Biochemist: A histidine, set between a proline and a methionine on a strand, stands out in this largely hydrophobic site. The target is a WYL domain-containing protein from Sphingomonas: MQRICLSVRYNNMDMILAPHMLWTKHGDLHVDAVTVERAGSPPKIFKVGTFKLLGLGNVALTSRTFDPQPEFDPNDPKYAEAPVASVQR

The starting binder is a nanobody: QVQLAESGGGLVQAGGSLRLSCAASGRTSSLYSMGWFRQAPGKERDFVAGIILKDGKTYYADSVKGRFTITRDNYKNTLYLQMDSLKPEDTAVYYCKGIVVIPSVPIAIAVWGQGTLVTVSS

Co-folded model of the target and the binder:
Amino acid sequence: MQRICLSVRYNNMDMILAPHMLWTKHGDLHVDAVTVERAGSPPKIFKVGTFKLLGLGNVALTSRTFDPQPEFDPNDPKYAEAPVASVQR
Amino acid sequence: QVQLAESGGGLVQAGGSLRLSCAASGRTSSLYSMGWFRQAPGKERDFVAGIILKDGKTYYADSVKGRFTITRDNYKNTLYLQMDSLKPEDTAVYYCKGIVVIPSVPIAIAVWGQGTLVTVSS
Repeated sequence: MQRICLSVRYNNMDMILAPHMLWTKHGDLHVDAVTVERAGSPPKIFKVGTFKLLGLGNVALTSRTFDPQPEFDPNDPKYAEAPVASVQR
Repeated sequence: QVQLAESGGGLVQAGGSLRLSCAASGRTSSLYSMGWFRQAPGKERDFVAGIILKDGKTYYADSVKGRFTITRDNYKNTLYLQMDSLKPEDTAVYYCKGIVVIPSVPIAIAVWGQGTLVTVSS
């Protein structure tokens, strides 16, 4: 898996996300990602958040890379139901 | 890339039946789910039925439950919607939607077909 940021539209804002895990919860696709920018500015805290895929618009790959967030654990029990794809390596 | 092509729309009398087809082509191994949506004139696009390809689990909107059946044939790349007991309220353009997992990044995107018109006359 490549470590490439996404540009997205979310809650009427343009955001840059670092996607870490694509997974399902109750049949709905979610992406766990770190917000790198919100409305053109970095957030105060870099943290893995959970986004419903249906809430993300205008998803596109960027040329921007990232390092995986240190606290991210692809083996977290929350992913046990149905992991789909994960950033690794 | 994944391309979706719908067929099977047409004019049918109330109480009649139609079967819609959605042929998927391209990188179809990257499909996670497929489904049907419909849009009546002046209305938003509404969910009709869906299937998760890995486990075959199906979902239906309440308005079509018991009348419509989503299936996928043995060839994996074609989705069907069997529509029975059709009502004038089912008149809409029907769209096939696919959710495609991107091969290199943990994200998925929606892909849509161009739609097929279903008209149900009384």

Structural biologist: Structures and mutational effects alike come from computer prediction, not measurement. Numbering is sequential along each chain, without an antibody scheme. Mutations are always in the binder, and each variant is compared with the template, the best design so far.

Biochemist: Ile107 in CDR3 rests against target Leu6, Val31 and Leu53. Would p.Ile107Thr make the nanobody bind any differently?

Structural biologist: Yes, more strongly in the prediction, and it becomes the template. Threonine keeps only the Leu6 contact, while binder Tyr32 gains a hydrogen bond to the backbone of target Gly27. The smaller side chain may let the binder settle differently.

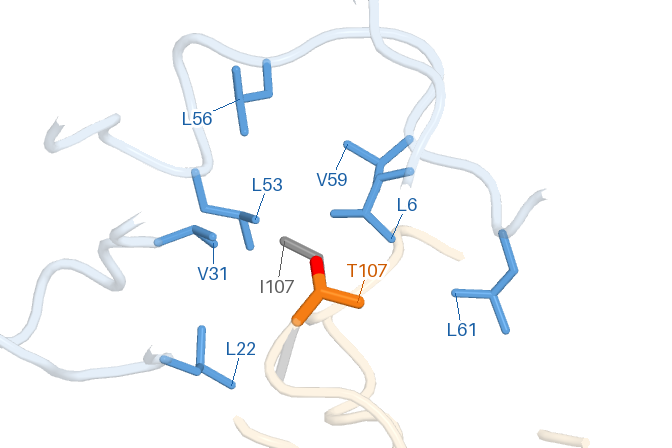
The p.Ile107Thr site, with the old side chain gray, the new one orange and target residues, including Leu6, Val31 and Leu53, blue. These views use one predicted model apiece and draw its polar contacts as dashes; the text goes by what most predictions agree on, which may be fewer bonds.

Biochemist: In CDR3, Lys97, Ile99 and Pro103 graze the target, and Ser104 shares a backbone hydrogen bond with target Gln2. Should p.Lys97Leu/p.Ile99Arg/p.Pro103Ile/p.Ser104Asp be avoided?

Structural biologist: Yes, predicted binding drops sharply. No reliable docking arrangement emerges, so contacts cannot identify the responsible mutation.

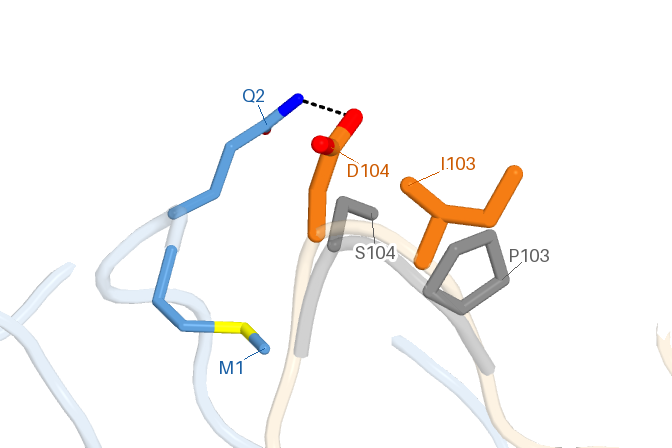
The p.Pro103Ile/p.Ser104Asp mutations beside target Met1 and Gln2.

Biochemist: Binder Val105 touches target Leu61, and Thr107 touches target Leu6. Is the effect of p.Val105Ile/p.Thr107His on affinity positive, negative or null?

Structural biologist: Strongly negative, as modelled, with the binder's placement uncertain. Both side chains grow, so crowding is plausible.

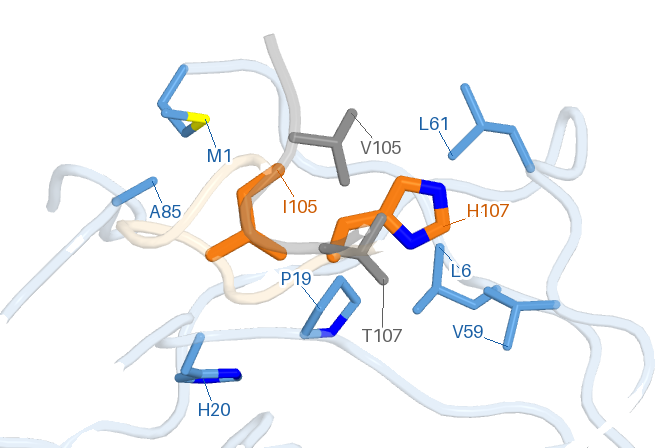
The p.Val105Ile/p.Thr107His variant laid onto the template's pose, near target Leu6 and Leu61.

Biochemist: Ile52 in CDR2 meets target Gly27, and Val101 meets target Leu22 and Val84. Pro103 brushes target Met1, and Ser104 bonds to target Gln2. How does p.Ile52Arg/p.Val101Ala/p.Pro103Ala/p.Ser104Arg look for binding?

Structural biologist: Poor; computed binding deteriorates severely, leaving no dependable complex. Lost hydrophobic packing or the bulky new charges could be responsible.

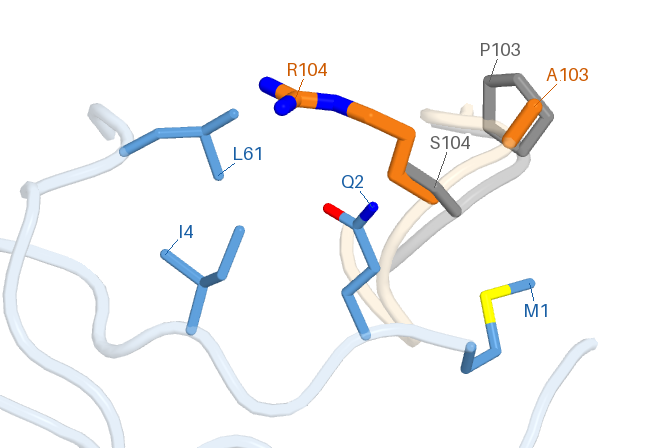
The p.Pro103Ala/p.Ser104Arg mutations near target Met1 and Gln2.

Biochemist: Tyr59 in CDR2 just reaches target His26. Is p.Tyr59Phe likely to strengthen binding?

Structural biologist: No, it is predicted to be neutral, so the template stays. Phenylalanine makes no persistent contact, suggesting that this peripheral hydroxyl contributes little.

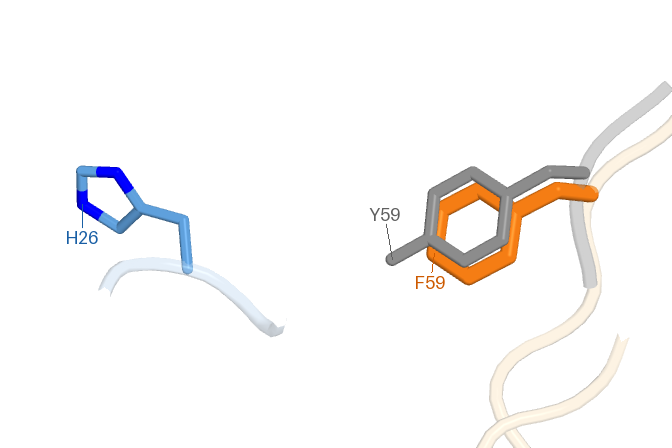
The p.Tyr59Phe site beside target His26.

Biochemist: Val105 leans on target Leu61, while Pro106 lies against target Met1, Pro19 through Met21, and Ala85 through Val87. Would p.Val105Ala/p.Pro106Ile change binding?

Structural biologist: Yes, it is expected to bind more strongly, and both mutations enter the template. Ala105 keeps its partner, and Ile106 trades target Met1 and Ala85 for Leu22. Binder Ala108 now meets target Leu53, although Ser104 loses its hydrogen bond and Val101 loosens. Isoleucine may suit these strands better than rigid proline, but neither mutation can be credited alone.

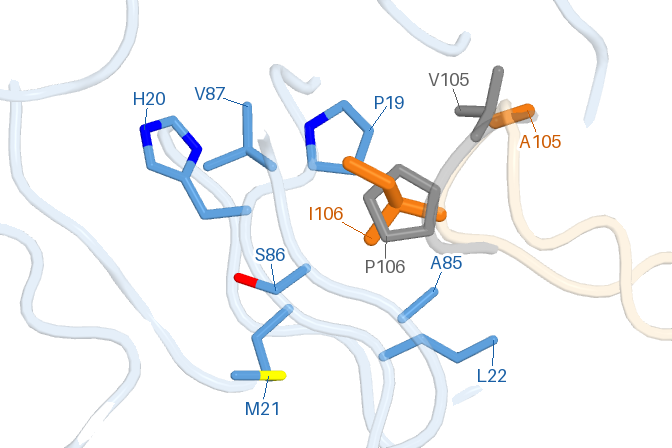
The p.Val105Ala/p.Pro106Ile mutations with target Pro19, His20, Met21 and Leu22.

Biochemist: Binder Ser33 and Ala110 have no regular partners, while Ala105 and Thr107 touch target Leu61 and Leu6, respectively. Should p.Ser33Tyr/p.Ala105Leu/p.Thr107Ile/p.Ala110Glu be avoided?

Structural biologist: Yes, modelled binding falls steeply, and the binder cannot be placed reliably. Every replacement is larger, and those at 105 and 107 may overfill the interface.

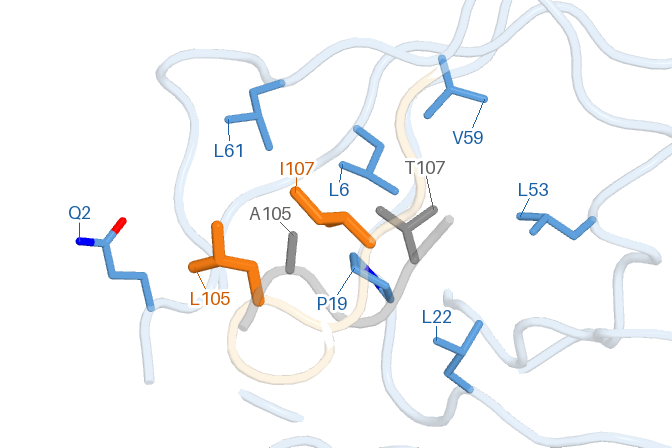
The p.Ala105Leu/p.Thr107Ile mutations near target Leu6, Leu53 and Leu61.

Biochemist: Lys57 in CDR2 has no lasting contact, whereas binder residues 105 to 107 cover target Leu61, the His20 strand and Leu6. Is p.Lys57Ser/p.Ala105Leu/p.Ile106Pro/p.Thr107Ile positive, negative or null for affinity?

Structural biologist: Very negative in the prediction, with no trustworthy pose. It restores the starting residues at 106 and 107, possibly undoing earlier gains, and again puts a bulky leucine at 105.

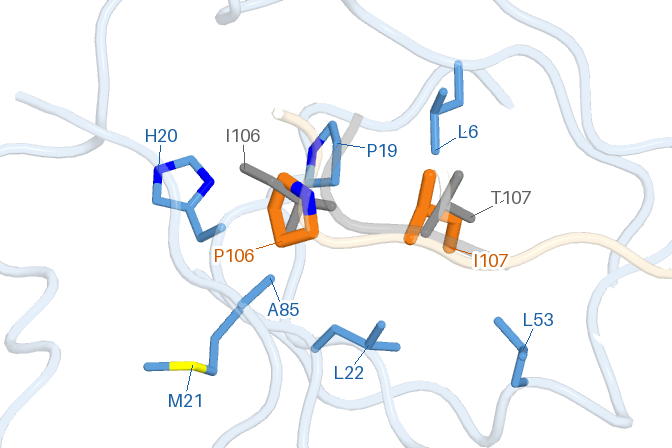
The p.Ile106Pro/p.Thr107Ile mutations near target Leu6, His20 and Leu22.

Biochemist: Val101 now only skims target Leu22, Leu29 and Val84. Is p.Val101Ile likely to strengthen binding?

Structural biologist: No, computed binding is about the same, and the template keeps valine. The longer side chain does settle against target Leu22 and Val84, so closer contact need not bring a gain.

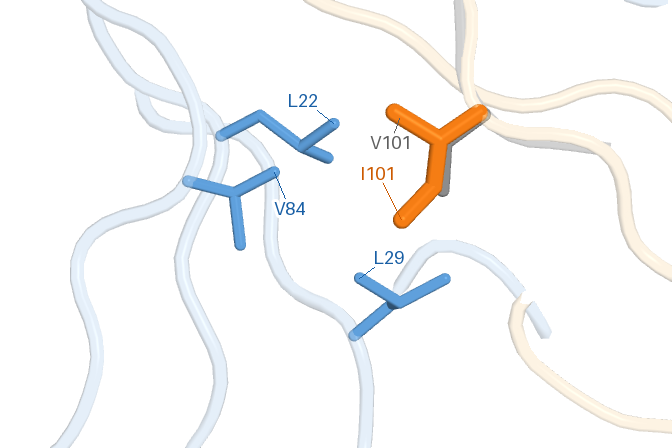
The p.Val101Ile site among target Leu22, Leu29 and Val84.

Biochemist: Thr107 still sits against target Leu6. Would p.Thr107Val bind any differently from the template?

Structural biologist: Yes, far more weakly by prediction, without a credible pose. Valine is about threonine's size but swaps a hydroxyl for a methyl, so polarity may matter here, consistent with threonine beating isoleucine. No hydrogen bond from that hydroxyl to the target appears, however, so the contacts don't explain the loss.

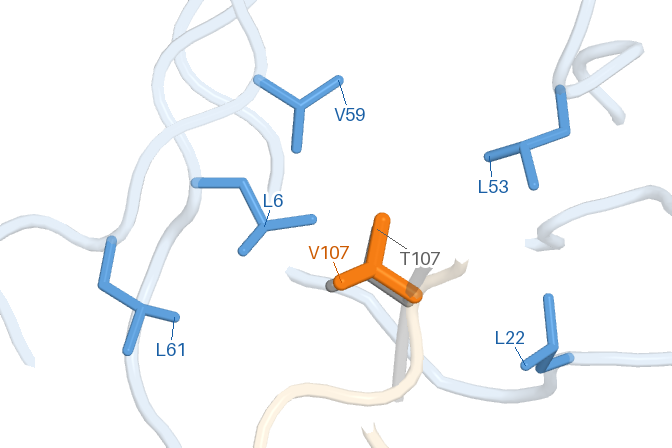
The p.Thr107Val site with target Leu6, Leu53 and Val59.

Biochemist: Val101 lightly touches its hydrophobic patch, Pro103 grazes target Ala85, Ser104 brushes target Met1 and Gln2, and Ala110 lacks a stable partner. Should p.Val101Ile/p.Pro103Lys/p.Ser104Glu/p.Ala110Pro be avoided?

Structural biologist: No, it boosts predicted binding and becomes the template. Ile101 engages target Leu22 and Val84, Lys103 meets target Ala85, and Ile52 regains target Gly27. Glu104 hardly reaches target Gln2, and Pro110 has no consistent contact, though it might stiffen the loop. Since Ile101 alone is neutral, the gain presumably needs at least one of the others.

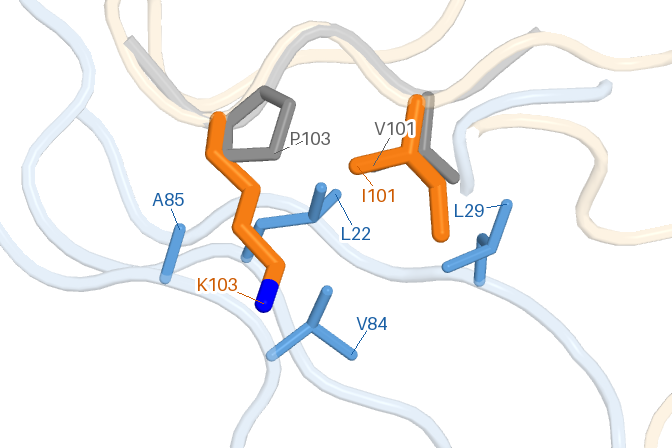
The p.Val101Ile/p.Pro103Lys mutations beside target Leu22, Val84 and Ala85.

Biochemist: Ala108 rests on Leu53, in a target helix. Is the effect of p.Ala108Gly positive, negative or null?

Structural biologist: Negative for modelled affinity. Glycine only skims target Leu22, Leu53 and Val59. Binder Ile101 shifts from target Val84 to Leu29, and Ile52 loses target Gly27. Alanine's methyl probably fills a small space and steadies the loop.

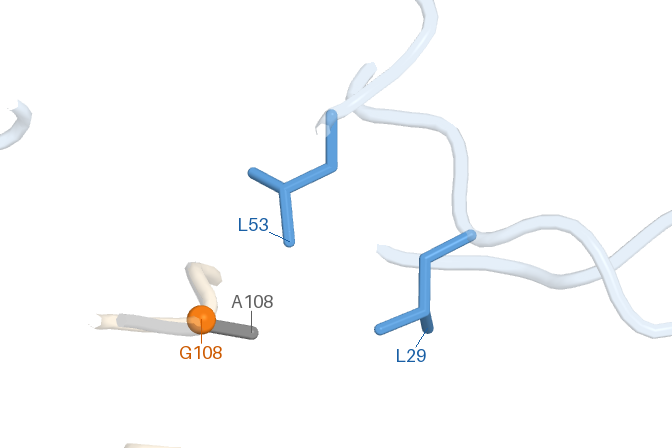
The p.Ala108Gly site near target Leu29 and Leu53.

Biochemist: Glu104 brushes target Gln2, while Ile106 spans target Pro19 through Leu22, plus Ser86 and Val87. How does p.Glu104Arg/p.Ile106Asp look?

Structural biologist: Very poor; predicted binding collapses, and no convincing complex forms. Burying aspartate against a largely nonpolar surface should be costly, though the charge reversal at 104 may contribute.

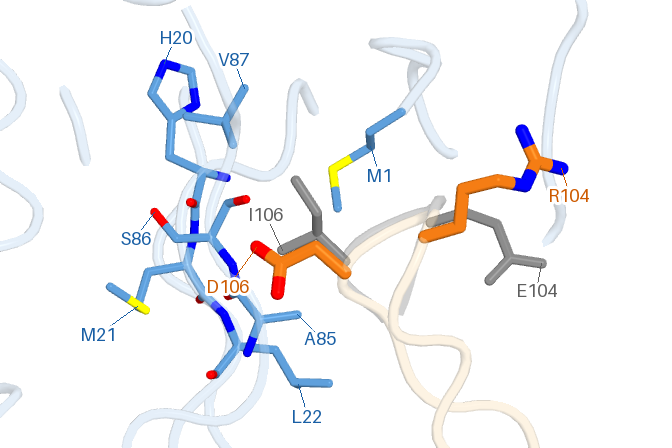
The p.Glu104Arg/p.Ile106Asp variant laid onto the template's pose, near target His20, Met21 and Leu22.

Biochemist: Lys103 contacts target Ala85, and Ala108 contacts target Leu53. Is p.Lys103Leu/p.Ala108Val likely to strengthen binding?

Structural biologist: No, it is expected to weaken it greatly, and the docking becomes uncertain. Branched valine may not fit at 108, although this pair doesn't isolate it.

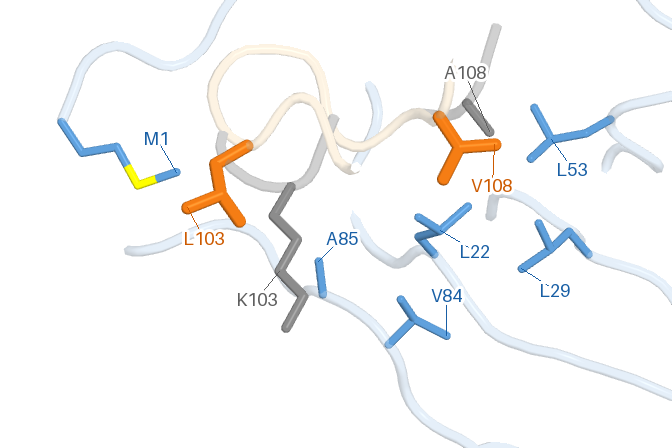
The p.Lys103Leu/p.Ala108Val mutations with target Leu22, Leu53 and Ala85.

Biochemist: With Glu104 at the edge by target Gln2 and Ile106 against the target's His20 strand, would p.Glu104Ser/p.Ile106Gly alter binding?

Structural biologist: Yes, computed binding is much weaker, with no settled pose. Earlier templates tolerate serine at 104, so losing the side chain at 106 is the likelier cause.

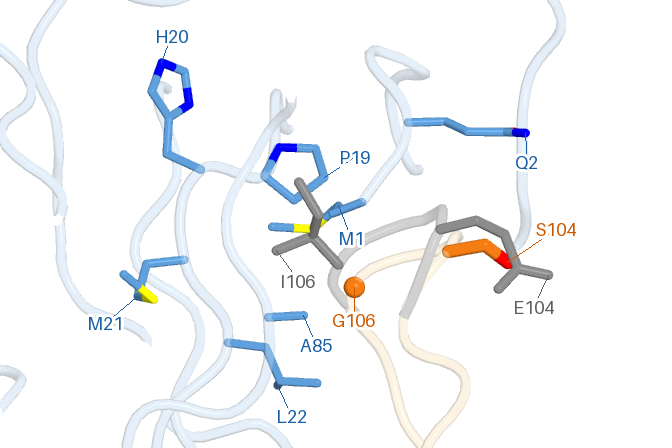
The p.Glu104Ser/p.Ile106Gly mutations near target Gln2, His20 and Met21.

Biochemist: Back to Ala108, against target Leu53. Should p.Ala108Asn be avoided?

Structural biologist: Yes, predicted binding plunges, and the binder's position is unresolved. The amide is probably too large or too polar for this leucine-lined spot.

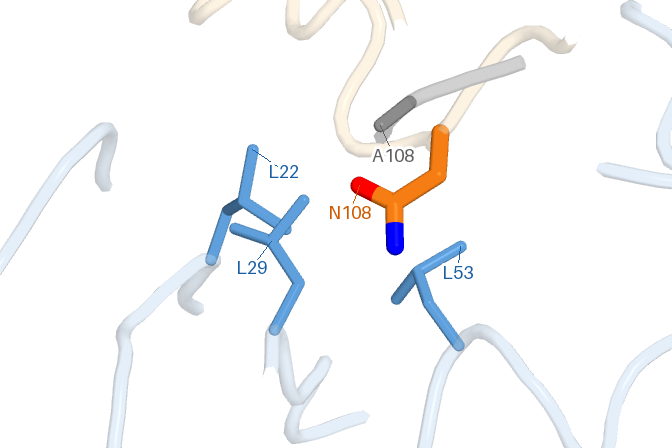
The p.Ala108Asn variant laid onto the template's pose, among target Leu22, Leu29 and Leu53.

Biochemist: Lys103 lies against target Ala85. Is p.Lys103Thr positive, negative or null for affinity?

Structural biologist: Essentially null, as modelled, so lysine stays. Threonine only grazes Ala85, while binder Ile101 adds target Leu29. Neither lysine's charge nor its length seems essential.

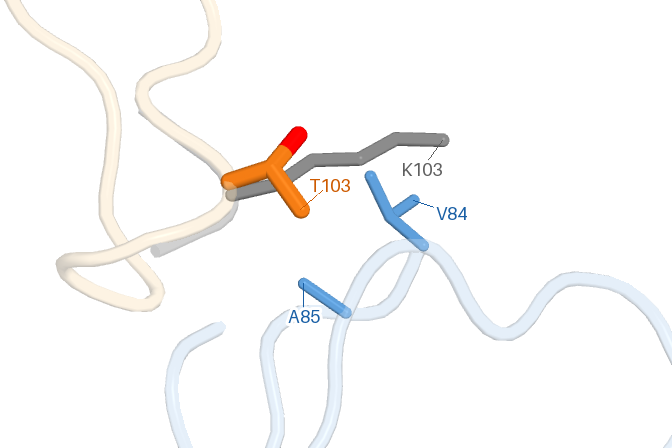
The p.Lys103Thr site beside target Val84 and Ala85.

Biochemist: Which design comes out best overall?

Structural biologist: The template carrying p.Val101Ile/p.Pro103Lys/p.Ser104Glu/p.Val105Ala/p.Pro106Ile/p.Ile107Thr/p.Ala110Pro: QVQLAESGGGLVQAGGSLRLSCAASGRTSSLYSMGWFRQAPGKERDFVAGIILKDGKTYYADSVKGRFTITRDNYKNTLYLQMDSLKPEDTAVYYCKGIVIIKEAITAIPVWGQGTLVTVSS

It is predicted to bind far better than the starting nanobody, with moderate confidence in its interface.

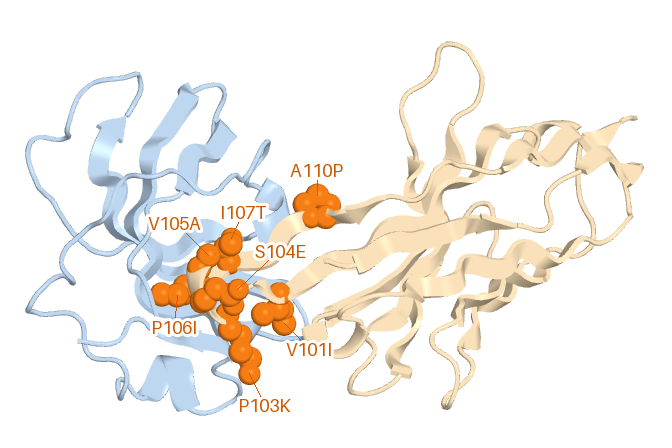
The whole final complex, with the target pale blue, the binder pale orange and side chains that differ from the start as orange spheres.

Biochemist: What does this target want from a binder?

Structural biologist: The predictions favor a closely fitted CDR3 stretch from 105 to 109. Hydrophobic Ile106 spreads over the target strands around His20 and Ser86, flanked by small Ala105 against target Leu61 and Thr107 against target Leu6. Alanine at 108 suits target Leu53 better than glycine or asparagine, and Ile109, never varied, covers target Val59.

Around that core, valine or isoleucine serves at 101, Ile52 meets target Gly27, and the unchanged Tyr32 lies on target Thr24 and Leu29 while hydrogen-bonding to Gly27. Binder positions 59 and 103 tolerate some change.

The predictions disfavor valine or isoleucine at 107, despite its hydrophobic neighbors. Less certainly, because those mutations come in combinations, they also argue against bulk at 105, aspartate or glycine at 106, and branching at 108. On this surface, they favor matching each side chain's size and polarity to its position over simply adding hydrophobic bulk.